The target was a carboxypeptidase regulatory-like domain-containing protein from an unclassified member of the Acidobacteriota, and the sequence used may be just one domain of it. The site was a patch of β-strands and adjoining loops, and the binder was an antibody Fv.

Target sequence: MRGVTRTWFVFLLVFLFPGLLPTSSAWAQIATAELNGRVTDESGAVLPGATVTVTQTATGLVRTVVTESTGTYLISNLPTGPYRLEVMLQGFRTYVQTGIVLQVGATPIINAVLASSRSGSSSCRCRAVRSPTSS

Starting Fv: VH: QVQLQQSGAELMKPGASVKISCKATGYTFTLYPMEWVKQRPGHGLEWIGEILPSNGNTNYNEKFKGKATFTADTSSNTAYMQLSSLTSEDSAVYYCARDDPYDEDFVDYWGQGTSVTVSS VL: DIKMTQSPSSMYASLGERVTITCKASQDVKNYLSWFQQKPGKSPKTLIYRASNLEDGVPSRFSGSGSGQDYSLTISSLEYEDMGIYYCLQNWYTSKTFGSGTKLEIK

Heavy-chain residues carry the prefix H:, light-chain residues L:, and target residues none, with numbering sequential along each chain. Every structure here, and every gain or loss in binding, is a computational estimate rather than a measurement.

In the starting model, CDR-H3 lay along target residues Arg93 to Val96 and reached across to Val113, Leu114 and Ala115. The light chain met Thr55, Thr57, Arg84 and Glu86, and both chains touched the loop carrying Thr98 and Gly99. Each step edited the best design so far, called the parent sequence.

The first step changed H:Asp100 to Asn and H:Asp105 to Leu, both in CDR-H3, and boosted predicted binding. H:Asp100 had formed a salt bridge with Arg93, which the neutral Asn only grazed. The pose shifted, however, and H:Asp103 took up a salt bridge with the same arginine. Position 105 had no persistent contact as either Asp or Leu. Thinning out the charges of a very acidic loop may have let it settle better, though neither edit can be credited alone. Both were carried into the new parent sequence.

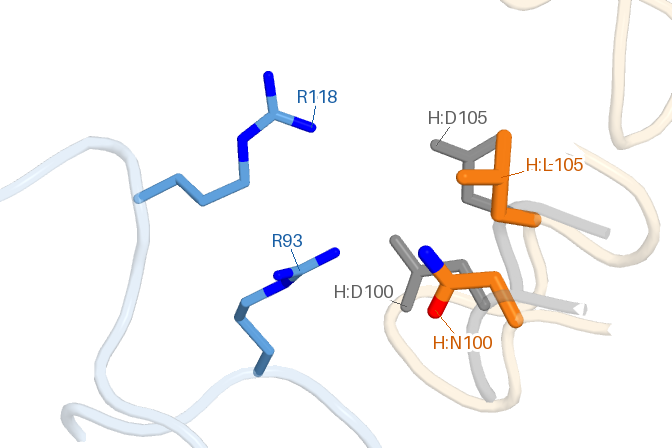
H:Asp100 to Asn and H:Asp105 to Leu near Arg93 and Arg118, with old side chains in gray, new ones in orange and target residues in blue. Dashes in these pictures mark polar contacts in a single prediction; the description keeps to bonds found in a majority of the models.

Once H:Leu31 was changed to Asn and H:Asn100 back to Asp, the binder was predicted to grip more loosely than the parent sequence. H:Leu31, in CDR-H1, had rested against Val113, and the polar Asn hardly reached it. H:Asp100 recovered its salt bridge with Arg93, but that did not rescue the pair. The loss could reflect the weakened hydrophobic contact, the returning charge, or both. The edits were dropped.

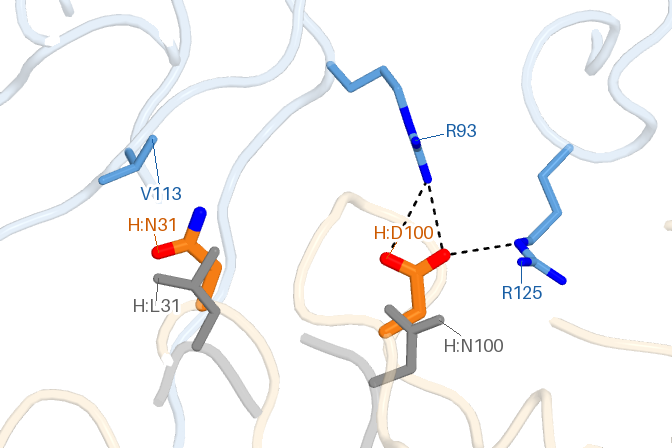
H:Leu31 to Asn and H:Asn100 to Asp, with Arg93, Val113 and Arg125.

H:Asp103 to Leu, tried alone, appeared severely detrimental to modelled binding. The aspartate had lain against Arg93 and paired with its charge, while its backbone hydrogen-bonded to that of Thr94. With Leu, the Fv could not be placed reliably on the target. Leucine has a similar branched shape but no charge, which suggests that the carboxylate helped anchor the loop. The parent sequence stayed.

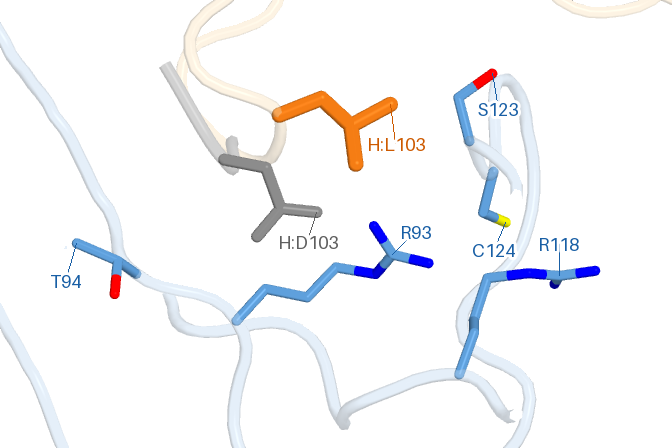
H:Asp103 to Leu, with nearby target residues including Arg93 and Thr94.

The variant with L:Asn91 to Trp and L:Tyr93 to Phe, both in CDR-L3, fell far below the parent sequence in predicted binding. L:Asn91 had hydrogen-bonded to Arg84 through its backbone, and L:Tyr93 had leaned on Thr57. No dependable pose emerged for the variant. A bulky indole at 91 might have distorted the loop, but the loss of the tyrosine hydroxyl was not tested separately. Neither edit was kept.

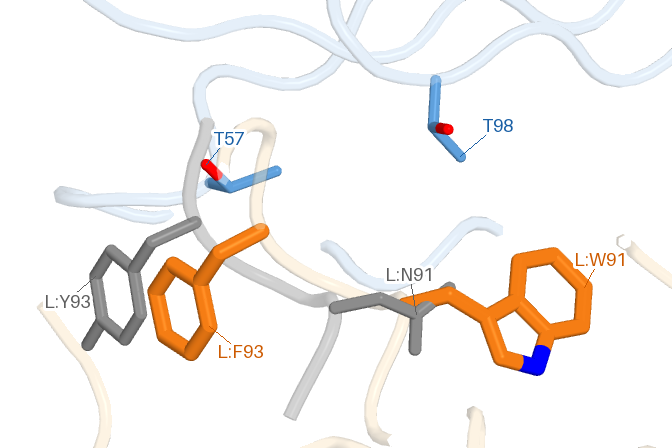
L:Asn91 to Trp and L:Tyr93 to Phe, with Thr57 and Thr98.

Changing H:Pro101 to Val and H:Asp103 to Glu sharply reduced predicted binding. The proline had sat against Tyr95 and made a main-chain hydrogen bond with Val96, complementing the one between H:Asp103 and Thr94. The variant's position on the target was uncertain. Valine gives up proline's backbone constraint, and glutamate holds its charge one carbon farther out, so either could have upset this strand-like pairing. Retaining the charge was not enough in this combination, which was discarded.

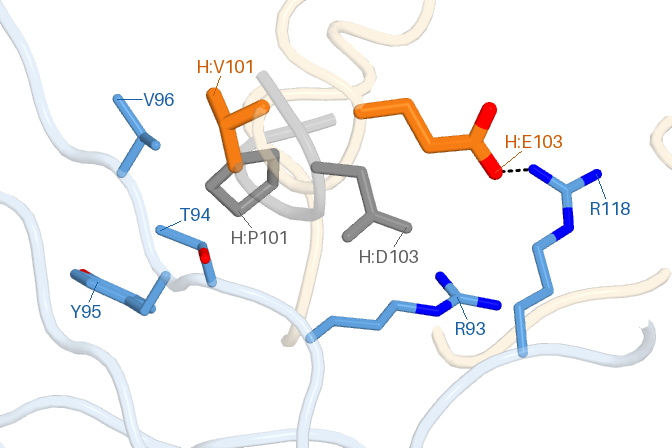
H:Pro101 to Val and H:Asp103 to Glu, with the stretch from Arg93 to Val96.

With H:Glu50 to Thr and L:Thr94 to Ile, the binder was expected to hold the target less tightly than the parent sequence. H:Glu50, in CDR-H2, had brushed Thr98 and Gly99, whereas the shorter Thr made no lasting contact. In CDR-L3, Ile lay against Gly99 just as Thr had. The pose moved and brought H:Leu105 against Val96 and Thr98, yet this added packing gave no net benefit. The contacts do not readily explain the loss, and the pair was set aside.

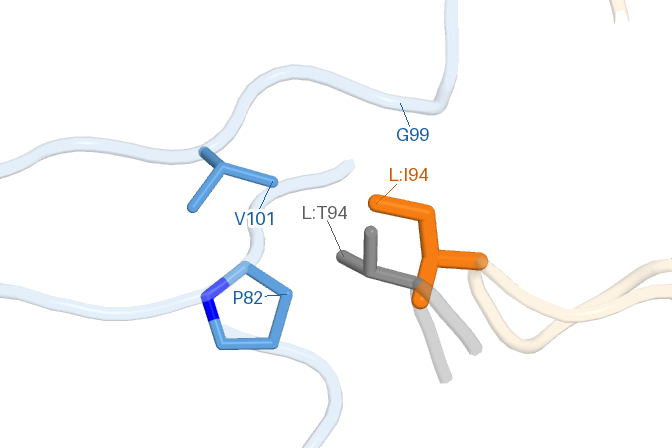
L:Thr94 to Ile, with Pro82, Gly99 and Val101.

H:Pro101 to Asp, on its own, appeared highly damaging to predicted binding and was rejected. The contacts with Tyr95 and Val96 gave way to a complex that could not be modelled with confidence. Aspartate put a charge where a nonpolar ring had met an aromatic one, and it also freed the backbone. Since the variant with hydrophobic Val had fared badly too, proline's shape and rigidity may matter, although that earlier variant carried a second edit.

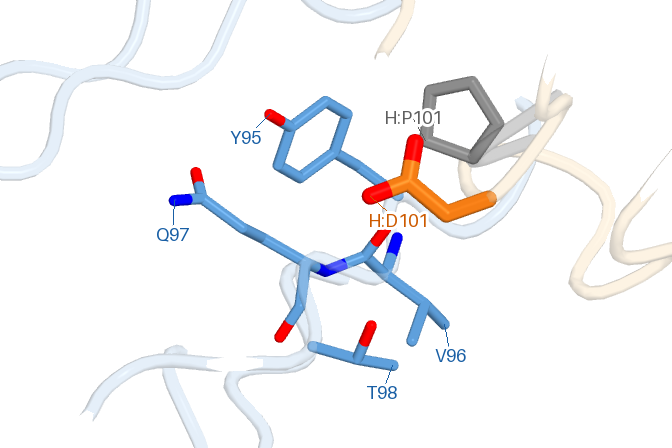
H:Pro101 to Asp, with the variant laid onto the earlier design's pose beside Tyr95, Val96, Gln97 and Thr98.

The variant combining H:Leu52 to Ile with L:Asp56 to Gly underperformed the parent sequence in predicted binding. Position 52, in CDR-H2, only skimmed Gln97 with either side chain, and position 56, in CDR-L2, made no sustained contact before or after. The interface offers no explanation, though β-branching or added flexibility could have affected the Fv's own loops. Both edits were left behind.

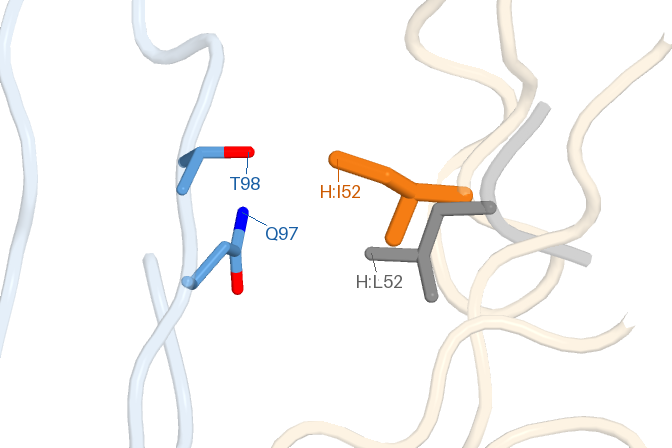
H:Leu52 to Ile, with Gln97 and Thr98.

H:Glu104 to Gly, a single edit in CDR-H3, strengthened predicted binding. The glutamate had sat close to the target's Glu86, placing like charges together. Glycine removed that side chain and made only a glancing contact with Val96. Elsewhere, L:Tyr32 gained a hydrogen bond to Arg84, and L:Lys96 regained one to Thr98 that had been present at the start. Relief of repulsion is the likeliest reason, perhaps allowing the light chain to seat better. This variant became the parent sequence.

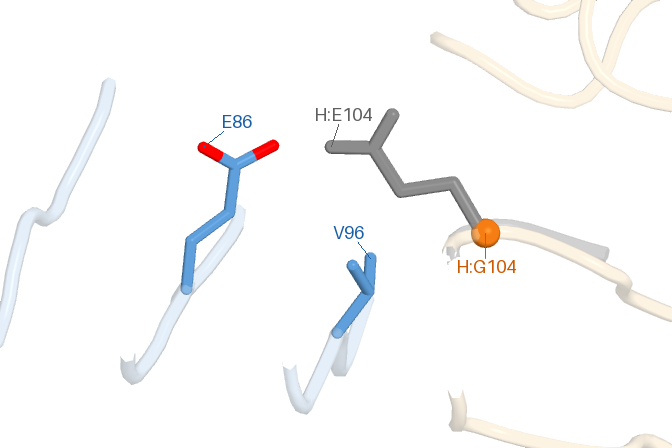
H:Glu104 to Gly, with Glu86 and Val96.

Once H:Tyr102 was changed to Asn, the modelled grip was far looser than that of the parent sequence. The tyrosine had nestled among Arg93, Tyr95, Val113, Leu114 and Ala115 and hydrogen-bonded to the backbone of Val113. Asn still touched Arg93 and Ala115, and bonded to the latter's backbone, but it lost Tyr95, Val113 and Leu114. The bond from L:Tyr32 to Arg84 also disappeared. A small amide evidently could not fill this largely hydrophobic spot, so Tyr was retained.

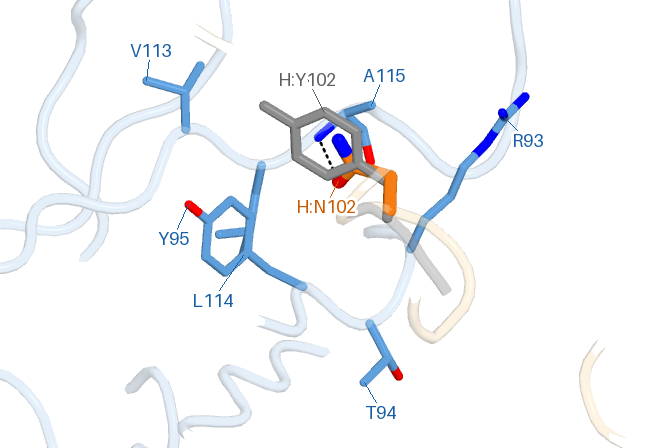
H:Tyr102 to Asn, with the old binder laid onto the new pose among Arg93, Tyr95, Val113, Leu114 and Ala115.

H:Asp103 to Tyr together with L:Trp92 to Leu appeared very harmful to computed binding. By now H:Asp103 made a further hydrogen bond to the Thr94 backbone, alongside its main-chain pairing and salt bridge. L:Trp92 had spread over Thr55, Thr57 and Arg84, with a backbone hydrogen bond to the arginine. The variant found no trustworthy pose and was dropped. Leucine offers less surface than an indole, but losing the aspartate had already been costly by itself, so the tryptophan's share is unknown.

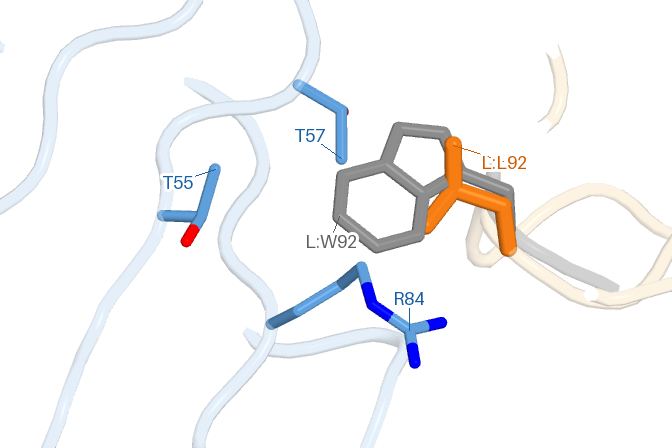
L:Trp92 to Leu, with the variant laid onto the earlier design's pose beside Thr55, Thr57 and Arg84.

The variant with H:Tyr102 to Phe and L:Thr94 to Ile trailed the parent sequence by a wide margin in predicted binding. Phe kept the ring contacts with Arg93, Tyr95, Leu114 and Ala115 but lost both the packing and the hydrogen bond with Val113. Ile stayed against Gly99 and also reached Pro82. The tyrosine hydroxyl may well fix the ring in place, but Ile had also featured in an earlier losing pair, so the blame cannot be divided. Neither edit was adopted.

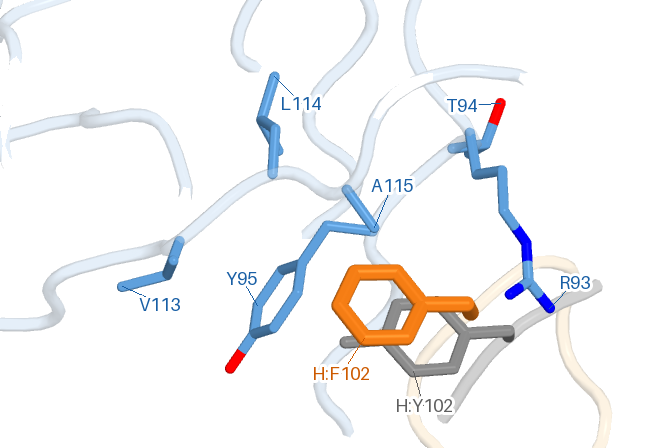
H:Tyr102 to Phe, with Arg93, Tyr95, Val113, Leu114 and Ala115.

Changing H:Asp103 to Ser and L:Thr94 to Leu greatly reduced predicted binding. Serine can hydrogen-bond, but it is short and cannot replace the salt bridge to Arg93, while leucine added bulk where Thr had met Gly99. The docking became unreliable, as it had with every earlier replacement of H:Asp103, which leaves the leucine's effect unresolved. The parent sequence was unchanged.

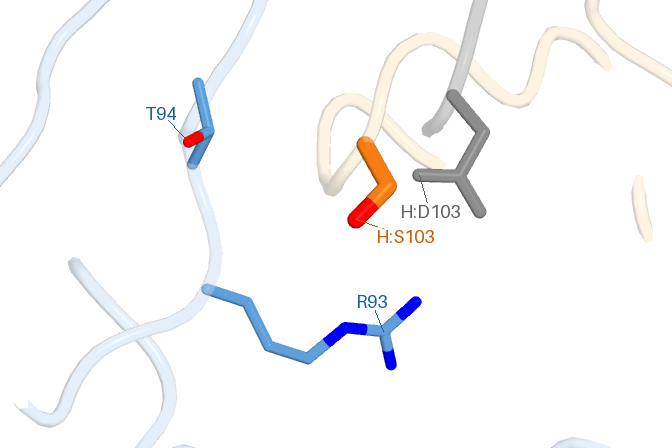
H:Asp103 to Ser, with Arg93 and Thr94.

With H:Asp103 to Tyr and H:Gly104 to Leu, the binder was expected to grip far more weakly than the parent sequence. Tyr again removed the carboxylate facing Arg93 and Thr94, and Leu put a bulky side chain where glycine had just brushed Val96. No convincing complex was obtained. The missing aspartate could account for this, so it does not show that position 104 must be glycine. These edits were also rejected.

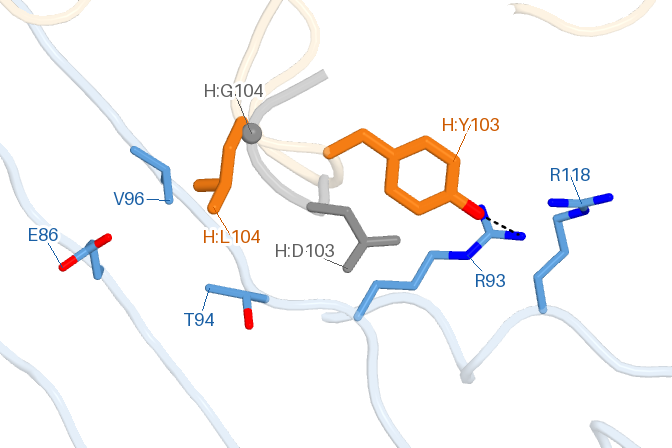
H:Asp103 to Tyr and H:Gly104 to Leu, with Glu86, Arg93, Thr94 and Val96.

The best design overall came from the ninth step and carried H:Asp100 to Asn, H:Glu104 to Gly and H:Asp105 to Leu. Its predicted binding was far better than that of the starting Fv, and its interface was modelled with confidence.

Final Fv: VH: QVQLQQSGAELMKPGASVKISCKATGYTFTLYPMEWVKQRPGHGLEWIGEILPSNGNTNYNEKFKGKATFTADTSSNTAYMQLSSLTSEDSAVYYCARDNPYDGLFVDYWGQGTSVTVSS VL: DIKMTQSPSSMYASLGERVTITCKASQDVKNYLSWFQQKPGKSPKTLIYRASNLEDGVPSRFSGSGSGQDYSLTISSLEYEDMGIYYCLQNWYTSKTFGSGTKLEIK

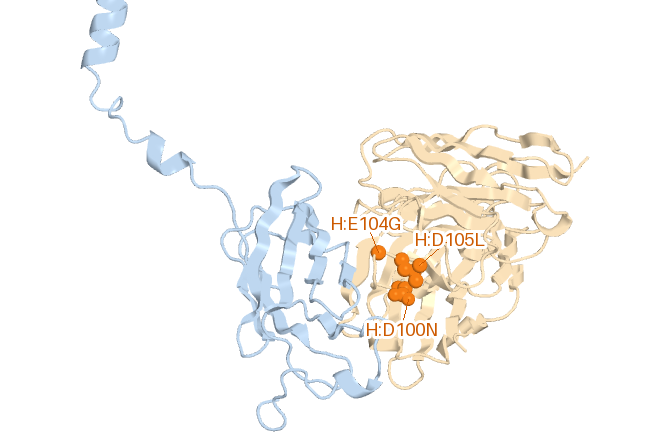
The whole final complex, with the target in pale blue, the binder in pale orange and side chains that differ from the start as orange spheres.

For this target, the predictions favor an interface built on three consecutive CDR-H3 residues: a rigid, nonpolar H:Pro101 against Tyr95, an aromatic H:Tyr102 with a hydroxyl for the Val113 backbone, and a short, acidic H:Asp103 facing Arg93 and Thr94. Around that core they favor less negative charge, most clearly at H:104 beside Glu86 and more tentatively at H:100 and H:105.

The supporting positions were not tested singly. The best model kept hydrophobic H:Leu31 on Val113, aromatic L:Tyr32, L:Trp92 and L:Tyr93 over the surface formed by Arg84, Thr55 and Thr57, and a modestly sized L:Asn91 bonding to Arg84 through its backbone. Polar H:Asn59, L:Thr94 and L:Lys96 held the loop at Thr98 and Gly99. The predictions argue against replacing any of the three core residues, placing an acid next to Glu86, or assuming that an extra salt bridge or hydrophobic contact will improve the design as a whole.